A lysine on one helix is the landmark of this binding site. In the starting model, an antibody Fv pairs with its charge, leans a ring against it and hydrogen bonds to its backbone, while other loops reach across the neighboring strands. The target is a DUF1508 domain-containing protein from Ruegeria atlantica, possibly just one domain of it.

Target sequence: MDIPSFVSSDLSQSVSVDGSGFEICIHRTSGQEYWTLEVINYKGKSFVWDDPFGTEKAALNAALVAFEKLGAAGFI

Starting Fv: VH: QVQLQQPGAELVKPGASVKMSCKASGYTDDFYRFTWVKQRPGQGLEWIGDILQPARLTNYNEKFKSKATLTVDTSSSTAYMQLRSLTSEDSAVYYCARHDLVDESDPSDNFYWGQGTSVTVSS VL: DIVLTQSPVSLAVSLGQRATISCRASESNSIIHLKRFYWYQQKPGQAPKLLIYRASNRASGIPARFSGSGSRTDFTLTIHPVEADDVATYYCQQNFFMAVTFGGGTKLEIK

Structure prediction before any mutation:
Amino acid sequence: MDIPSFVSSDLSQSVSVDGSGFEICIHRTSGQEYWTLEVINYKGKSFVWDDPFGTEKAALNAALVAFEKLGAAGFI
Amino acid sequence: QVQLQQPGAELVKPGASVKMSCKASGYTDDFYRFTWVKQRPGQGLEWIGDILQPARLTNYNEKFKSKATLTVDTSSSTAYMQLRSLTSEDSAVYYCARHDLVDESDPSDNFYWGQGTSVTVSS
Amino acid sequence: DIVLTQSPVSLAVSLGQRATISCRASESNSIIHLKRFYWYQQKPGQAPKLLIYRASNRASGIPARFSGSGSRTDFTLTIHPVEADDVATYYCQQNFFMAVTFGGGTKLEIK
């Protein structure tokens, strides 16, 4: 197993939405200038945004907006 | 540089409630998380819960869901924790901590602890 | 719910020697790029102070004699060389899936 060269954002965090826990994961590889956003539910299922983000805060906000619009049901 | 100001001590009666503040002063960010931690005398640290702004998302340790209520006044960057139905087990130091969610940041430059509020529940 | 077990509960180390503090998690983080594991120093009557974030990154202003390492379930804080100012209690912490837990603490004393 190769060790991935991830840079994890310190804006990555856990949130509780509708009583369920989720991980907001914001990361990139060391050679990239853009950030990947991924939401992981309590079963370990990953929901990755198709488009990258120019900043960590933009990625975080996109996750929070998605939770506001879809609730926990959007990430099952 | 951000500093967190907490009242130093609260003396309260059993069965009462207490609401304590944690005010952030200095430069602050729009995106932040306030966290509350309990420490009884001679014991370790115990997480109570946190609140994430501006989304207003709260998360509580199950143990504290009926004991604590967390709120934030966004206009003054002040977090509040109310503890209800106080008993001697609630006598502890209560720390707040704040993590400002800033791009390309070192957490040590954007993560702050208050000095704690010592709550004594007198019998 | 992840339990963090610190060892030893206390240790006494001579000035200039190495102190090694272990923290073991009851479960492994299945997301290998997430290392939300932290080390704190706390002196009596003071708030905790962040030493290490994301398992191995020294916080700003923390001397190079503090280092963190580990992954999955096994994490280590190393202090070398130990100085008199290092007398304190040390806590590990993890934050994953809204399960913020602290280790029980390790008291460091000078022998």

HC and LC mark the binder's heavy and light chains, each numbered sequentially. Every structure and outcome here is a computed prediction, not a measurement. Each candidate is built on the best design so far and compared with it.

HC Arg33 hydrogen bonds to target Gln13 and the Ser14 backbone, while HC Ser105 grazes target Asp10. Does the binder bind better with HC Arg33Lys and Ser105Leu?

Result: No, predicted binding is far worse. No reliable pose emerges. Lysine may be unable to reproduce arginine's hydrogen bonds, but either swap could be responsible.

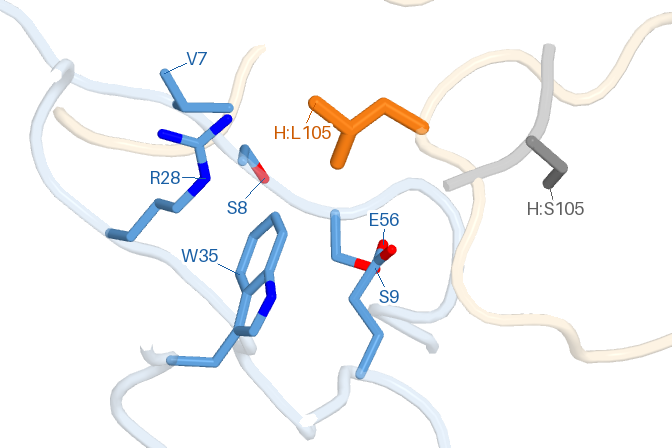
HC Ser105Leu near target Ser8, Ser9 and Glu56, with the old side chain gray, the new one orange and target residues blue. Each close-up shows one of several predicted models, with close polar atoms joined by dashes; some don't hold up in repeat predictions, and the text doesn't count them.

HC Asp103 hydrogen bonds to the backbone of target Glu56 and Lys57 and rests against that lysine, close to Glu56's like charge. Would dropping HC Asp103Glu from the panel mean missing a better binder?

Result: No, predicted binding declines steeply. The model cannot place the complex with confidence. Glutamate keeps the charge but is a carbon longer, which this version of the interface may not accommodate.

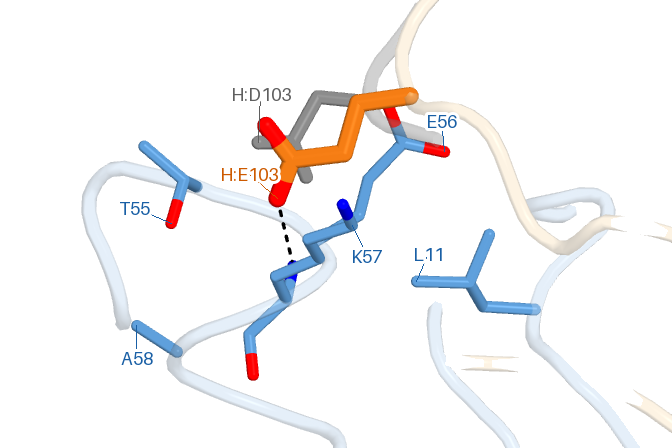
HC Asp103Glu beside target Thr55, Glu56 and Lys57.

LC Phe96, in CDR-L3, packs against target Glu23. In which direction does LC Phe96His shift affinity?

Result: Neither; predicted affinity is about unchanged. Histidine only brushes target Ser14 and Glu23, while LC Leu34 picks up target Phe6. The phenylalanine's packing seems dispensable, but the swap is not adopted.

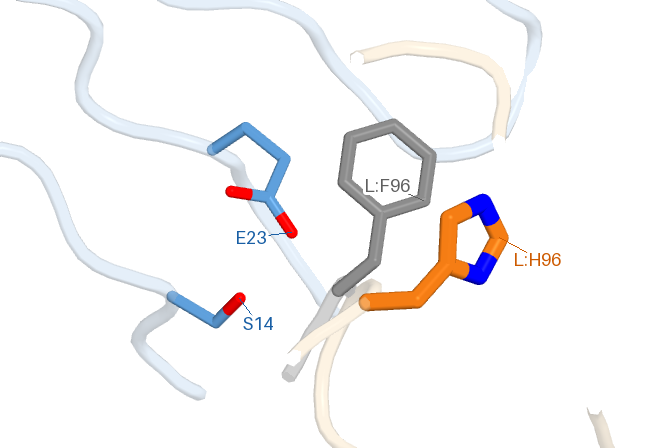
LC Phe96His with target Ser14 and Glu23.

HC Leu101, in CDR-H3, sits against target Leu11 and Leu60. What happens to binding in the HC Leu101Ile variant?

Result: It likely goes far down, with no trustworthy pose. Isoleucine is just as hydrophobic but branches nearer the backbone, so this spot probably selects for shape.

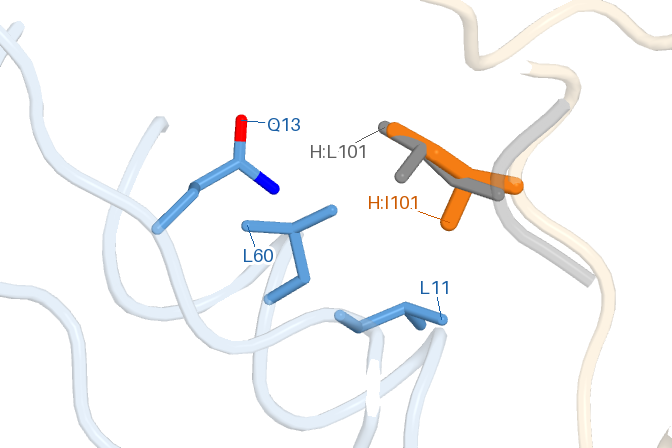
HC Leu101Ile among target Leu11, Gln13 and Leu60.

HC Leu57, in CDR-H2, touches Val15 on a target strand. Would switching to HC Leu57Val improve our hit?

Result: No, it is a large predicted setback. The complex has no dependable placement, perhaps because the shorter valine cannot reach its hydrophobic partner.

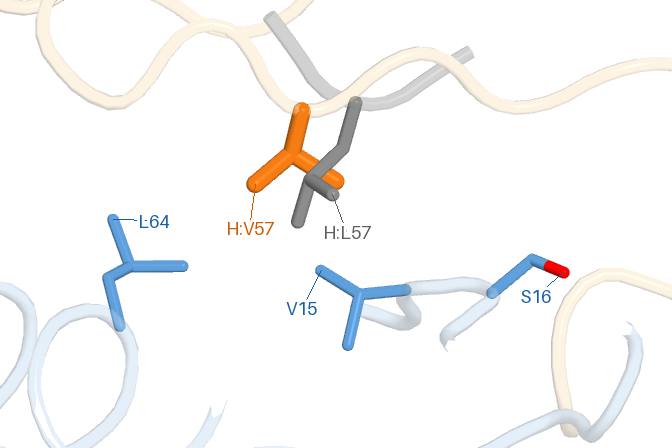
HC Leu57Val near target Val15, Ser16 and Leu64.

LC Ile31 packs on target Ile40, and HC Asp103 holds the backbone of target Glu56 and Lys57. What happens when the binder carries both HC Asp103Glu and LC Ile31Asn?

Result: Binding probably deteriorates sharply, and the pose is again uncertain. The glutamate alone does as badly, so we learn only that the asparagine does not rescue it here.

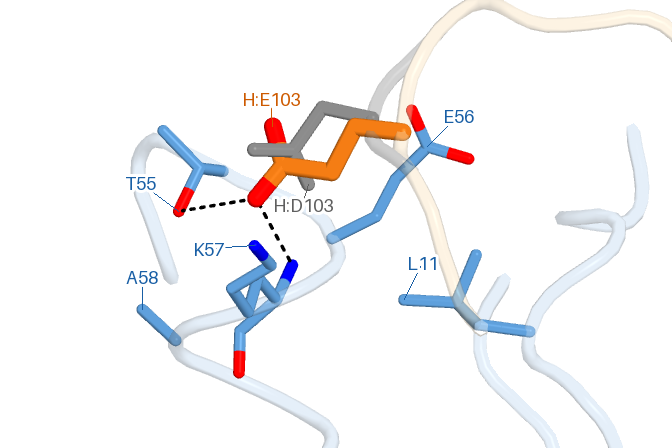
HC Asp103Glu alongside target Leu11, Glu56 and Lys57.

Back to HC Leu101 and its partners, target Leu11 and Leu60. Does the binder do better with HC Leu101Pro?

Result: No, it is predicted to do far worse, without a convincing pose. Proline shortens the side chain and constrains the backbone. Like isoleucine, it probably cannot fill the space as leucine does.

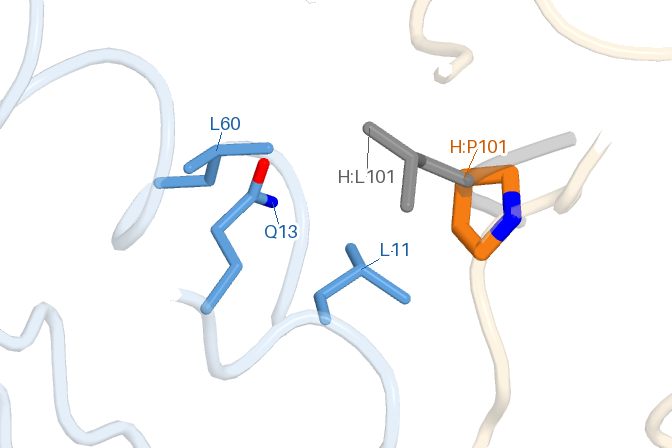
HC Leu101Pro overlaid on the earlier design's pose, with target Leu11, Gln13 and Leu60.

HC Ala55 touches target Leu64, and HC Asp103 bonds to the helix backbone at target Glu56 and Lys57. Would skipping the pair HC Ala55Phe and Asp103Leu cost us a better binder?

Result: No, skip it; predicted binding falls a long way. No credible complex forms in the model. Leucine's side chain cannot hydrogen bond and phenylalanine may crowd the helix, but their effects cannot be separated.

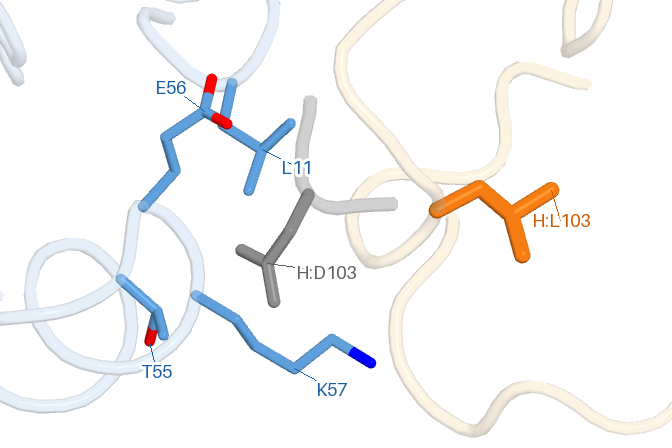
HC Asp103Leu laid onto the earlier design's pose, near target Thr55, Glu56 and Lys57.

HC Glu104 hydrogen bonds through its backbone to target Glu56, with their negative charges close together. Which way does HC Glu104Ala move affinity?

Result: Downward; affinity likely drops a great deal, and the pose is unresolved. The contacts don't explain this, since alanine could keep the backbone bond while removing a repulsion.

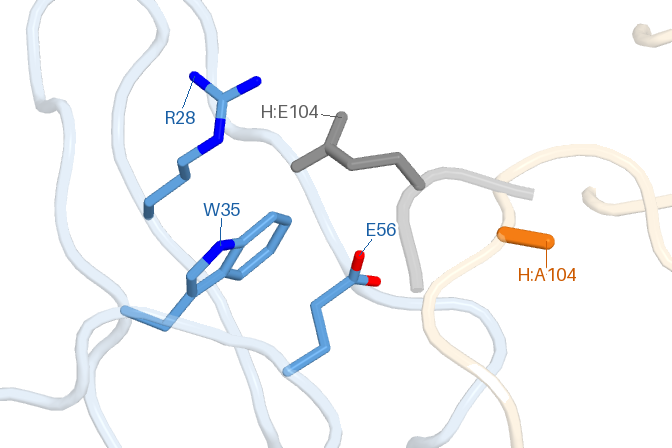
HC Glu104Ala with target Arg28, Trp35 and Glu56.

HC Ser105 makes only glancing contact with target Asp10. What happens to binding in the HC Ser105Gly variant?

Result: It likely stays put. Glycine's contact is equally faint. HC Asp103 gains target Thr55 and LC Leu34 gains target Phe6, while HC Leu101 loses target Leu60. The serine side chain appears to contribute little, and the starting design stays in place.

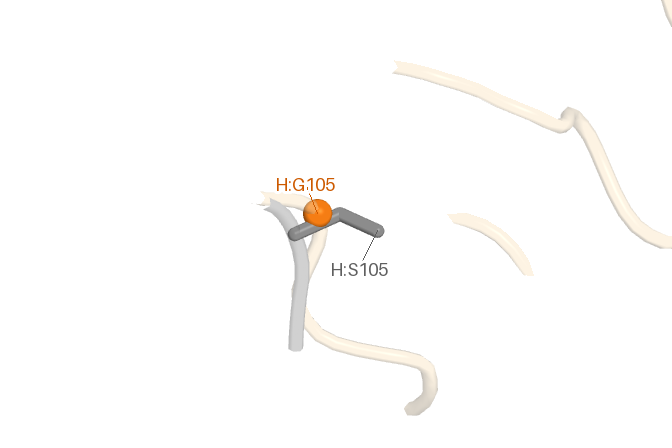
HC Ser105Gly, with no target residue close enough to draw.

LC Met98 packs on target Ser16 and hydrogen bonds through its backbone to target Ser14. Would switching to LC Met98Gly improve our hit?

Result: Yes, it is a predicted improvement and becomes the best design so far. The backbone bond survives, though the Ser16 packing goes. LC Arg36 now packs on target Glu23 and bonds to the target Ile24 backbone, and HC Leu101 trades target Leu60 for Gln13. Removing the side chain may let the binder settle more comfortably against the strands.

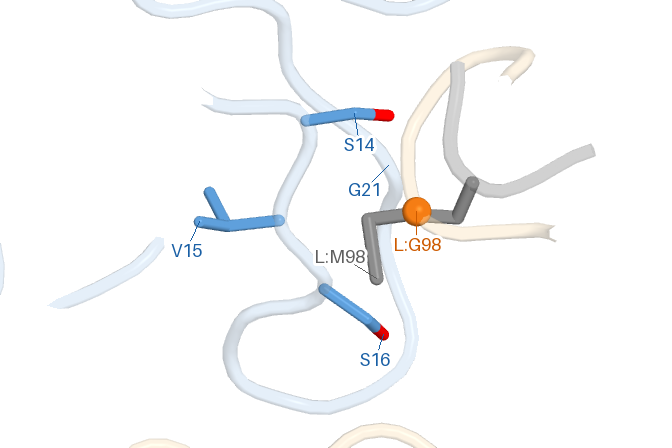
LC Met98Gly beside target Ser14, Val15 and Ser16.

With LC Gly98 in place, LC Ile31 touches target Glu23 and Ile40, and HC Asp103 still grips the backbone of target Glu56 and Lys57. What happens when this binder carries HC Asp103Glu and LC Ile31Asn?

Result: Binding probably improves, and both swaps are carried forward. HC Glu103 keeps the backbone bonds and adds packing on target Glu56, despite the like charge. LC Asn31 exchanges its packing for a hydrogen bond to the target Gly44 backbone, and HC Phe31 gains target Leu60. Lost are HC Glu104's backbone bond, LC Leu34's contact with target Cys25 and LC Arg36's packing on target Glu23.

Neither swap can claim the credit alone. The same pair fares badly with LC Met98, so the glycine may allow a seating that suits them.

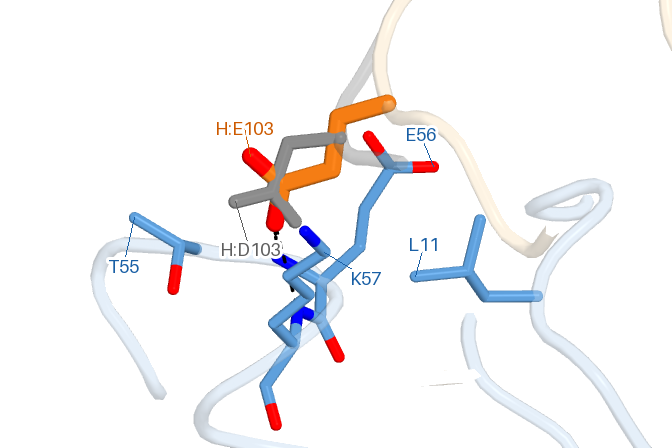
HC Asp103Glu with target Leu11, Thr55, Glu56 and Lys57.

LC Phe97 lies against target Gly21, Phe22, Glu23, Ile40, Asn41 and Tyr42, and its backbone bonds to target Ser14 and Glu23. Does the binder bind better with LC Phe97Met?

Result: No, predicted binding is about the same, so phenylalanine stays. Methionine preserves all those contacts, suggesting that hydrophobic bulk matters more here than an aromatic ring.

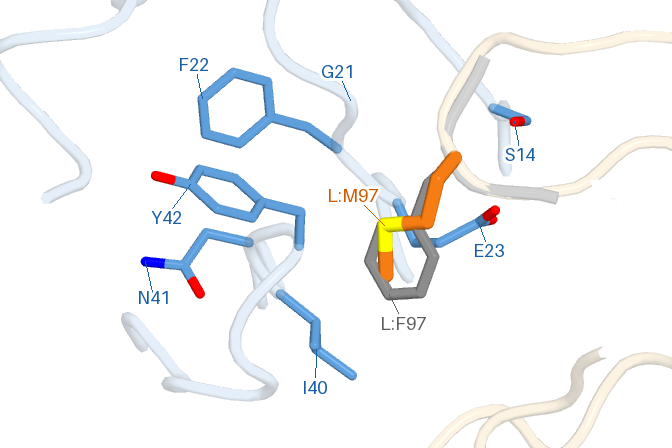
LC Phe97Met against target Phe22, Glu23, Ile40 and Tyr42.

LC Ile32, in CDR-L1, rests on target Glu23. Would leaving out LC Ile32Arg mean missing a better binder?

Result: No, it is predicted to bind about equally and is set aside. Arginine packs on target Ile40 and forms no salt bridge with Glu23, which instead gains a hydrogen bond from LC Asn29 and packing from LC Arg36. These exchanges seem to cancel out.

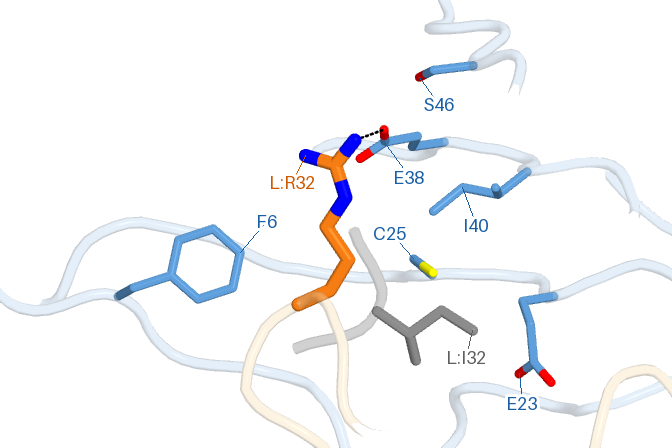
LC Ile32Arg near target Glu23, Glu38 and Ile40.

LC Phe97 still covers the target patch around Phe22, Ile40 and Tyr42. In which direction does LC Phe97Lys shift affinity?

Result: Downward; affinity likely plunges, and the model finds no pose it trusts. Lysine is long and flexible like methionine, so the probable problem is burying its charge against a largely nonpolar patch.

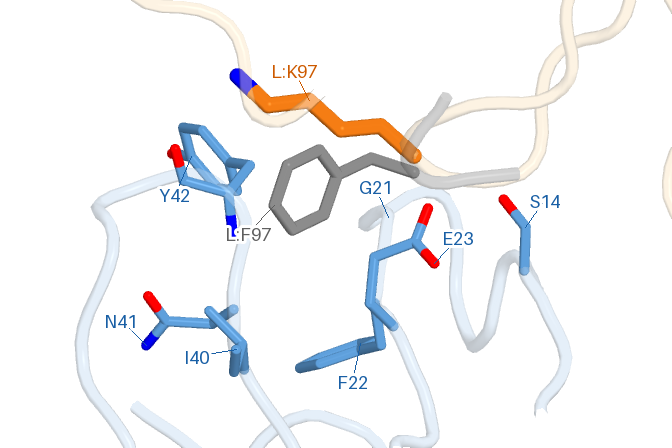
LC Phe97Lys superimposed on the earlier design's pose, with target Phe22, Glu23, Ile40 and Tyr42.

LC Gly98 engages target Ser14 through a backbone hydrogen bond alone. What happens to binding in the LC Gly98Lys variant?

Result: It likely goes far down, leaving no reliable pose. Methionine was tolerated here but less favorable than glycine, so bulk plus charge may be too much this close to the strand.

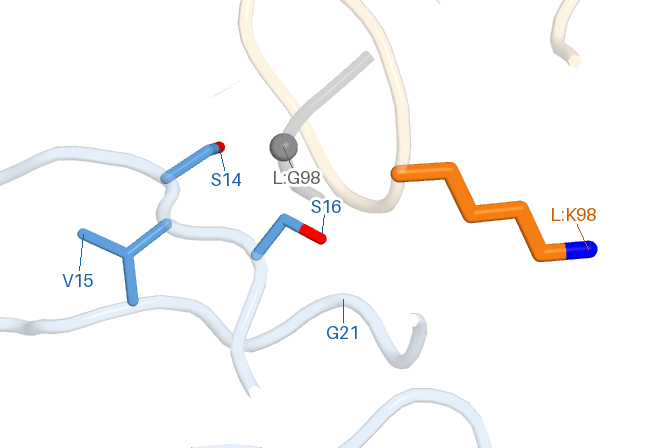
LC Gly98Lys next to target Ser14, Val15 and Ser16.

The best design overall combines LC Met98Gly, LC Ile31Asn and HC Asp103Glu. It is predicted to bind far better than the start, with moderate confidence in the modelled interface.

Final Fv: VH: QVQLQQPGAELVKPGASVKMSCKASGYTDDFYRFTWVKQRPGQGLEWIGDILQPARLTNYNEKFKSKATLTVDTSSSTAYMQLRSLTSEDSAVYYCARHDLVEESDPSDNFYWGQGTSVTVSS VL: DIVLTQSPVSLAVSLGQRATISCRASESNSNIHLKRFYWYQQKPGQAPKLLIYRASNRASGIPARFSGSGSRTDFTLTIHPVEADDVATYYCQQNFFGAVTFGGGTKLEIK

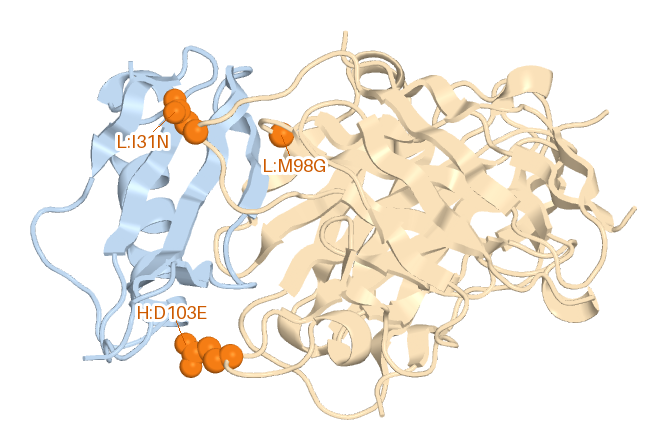
The whole final complex, with the target pale blue, the binder pale orange and side chains that differ from the start as orange spheres.

So what does this target want? Along its strands, the predictions favor backbone hydrogen bonds from LC 97 and 98, with a large hydrophobic residue, phenylalanine or methionine, at 97 and glycine at 98. They favor leucine at HC 57, against target Val15 and Val17, and at HC 101, against target Leu11 and Gln13.

At the helix, they favor an acidic residue at HC 103 bonding to the backbone of target Glu56 and Lys57. Glutamate comes out ahead there only in company with LC Gly98 and Asn31. The model also retains salt bridges from HC Asp29 to target Lys57, LC Arg36 to target Glu23 and LC Arg54 to target Asp10, plus HC Phe31's packing and HC Arg33's hydrogen bonds, though none is tested alone.

The predictions argue against lysine at LC 97 or 98, valine at HC 57, isoleucine or proline at HC 101, and alanine at HC 104. LC 32, LC 96 and HC 105 look more forgiving, and a swap that fares poorly in one design can merit another try once the interface has changed.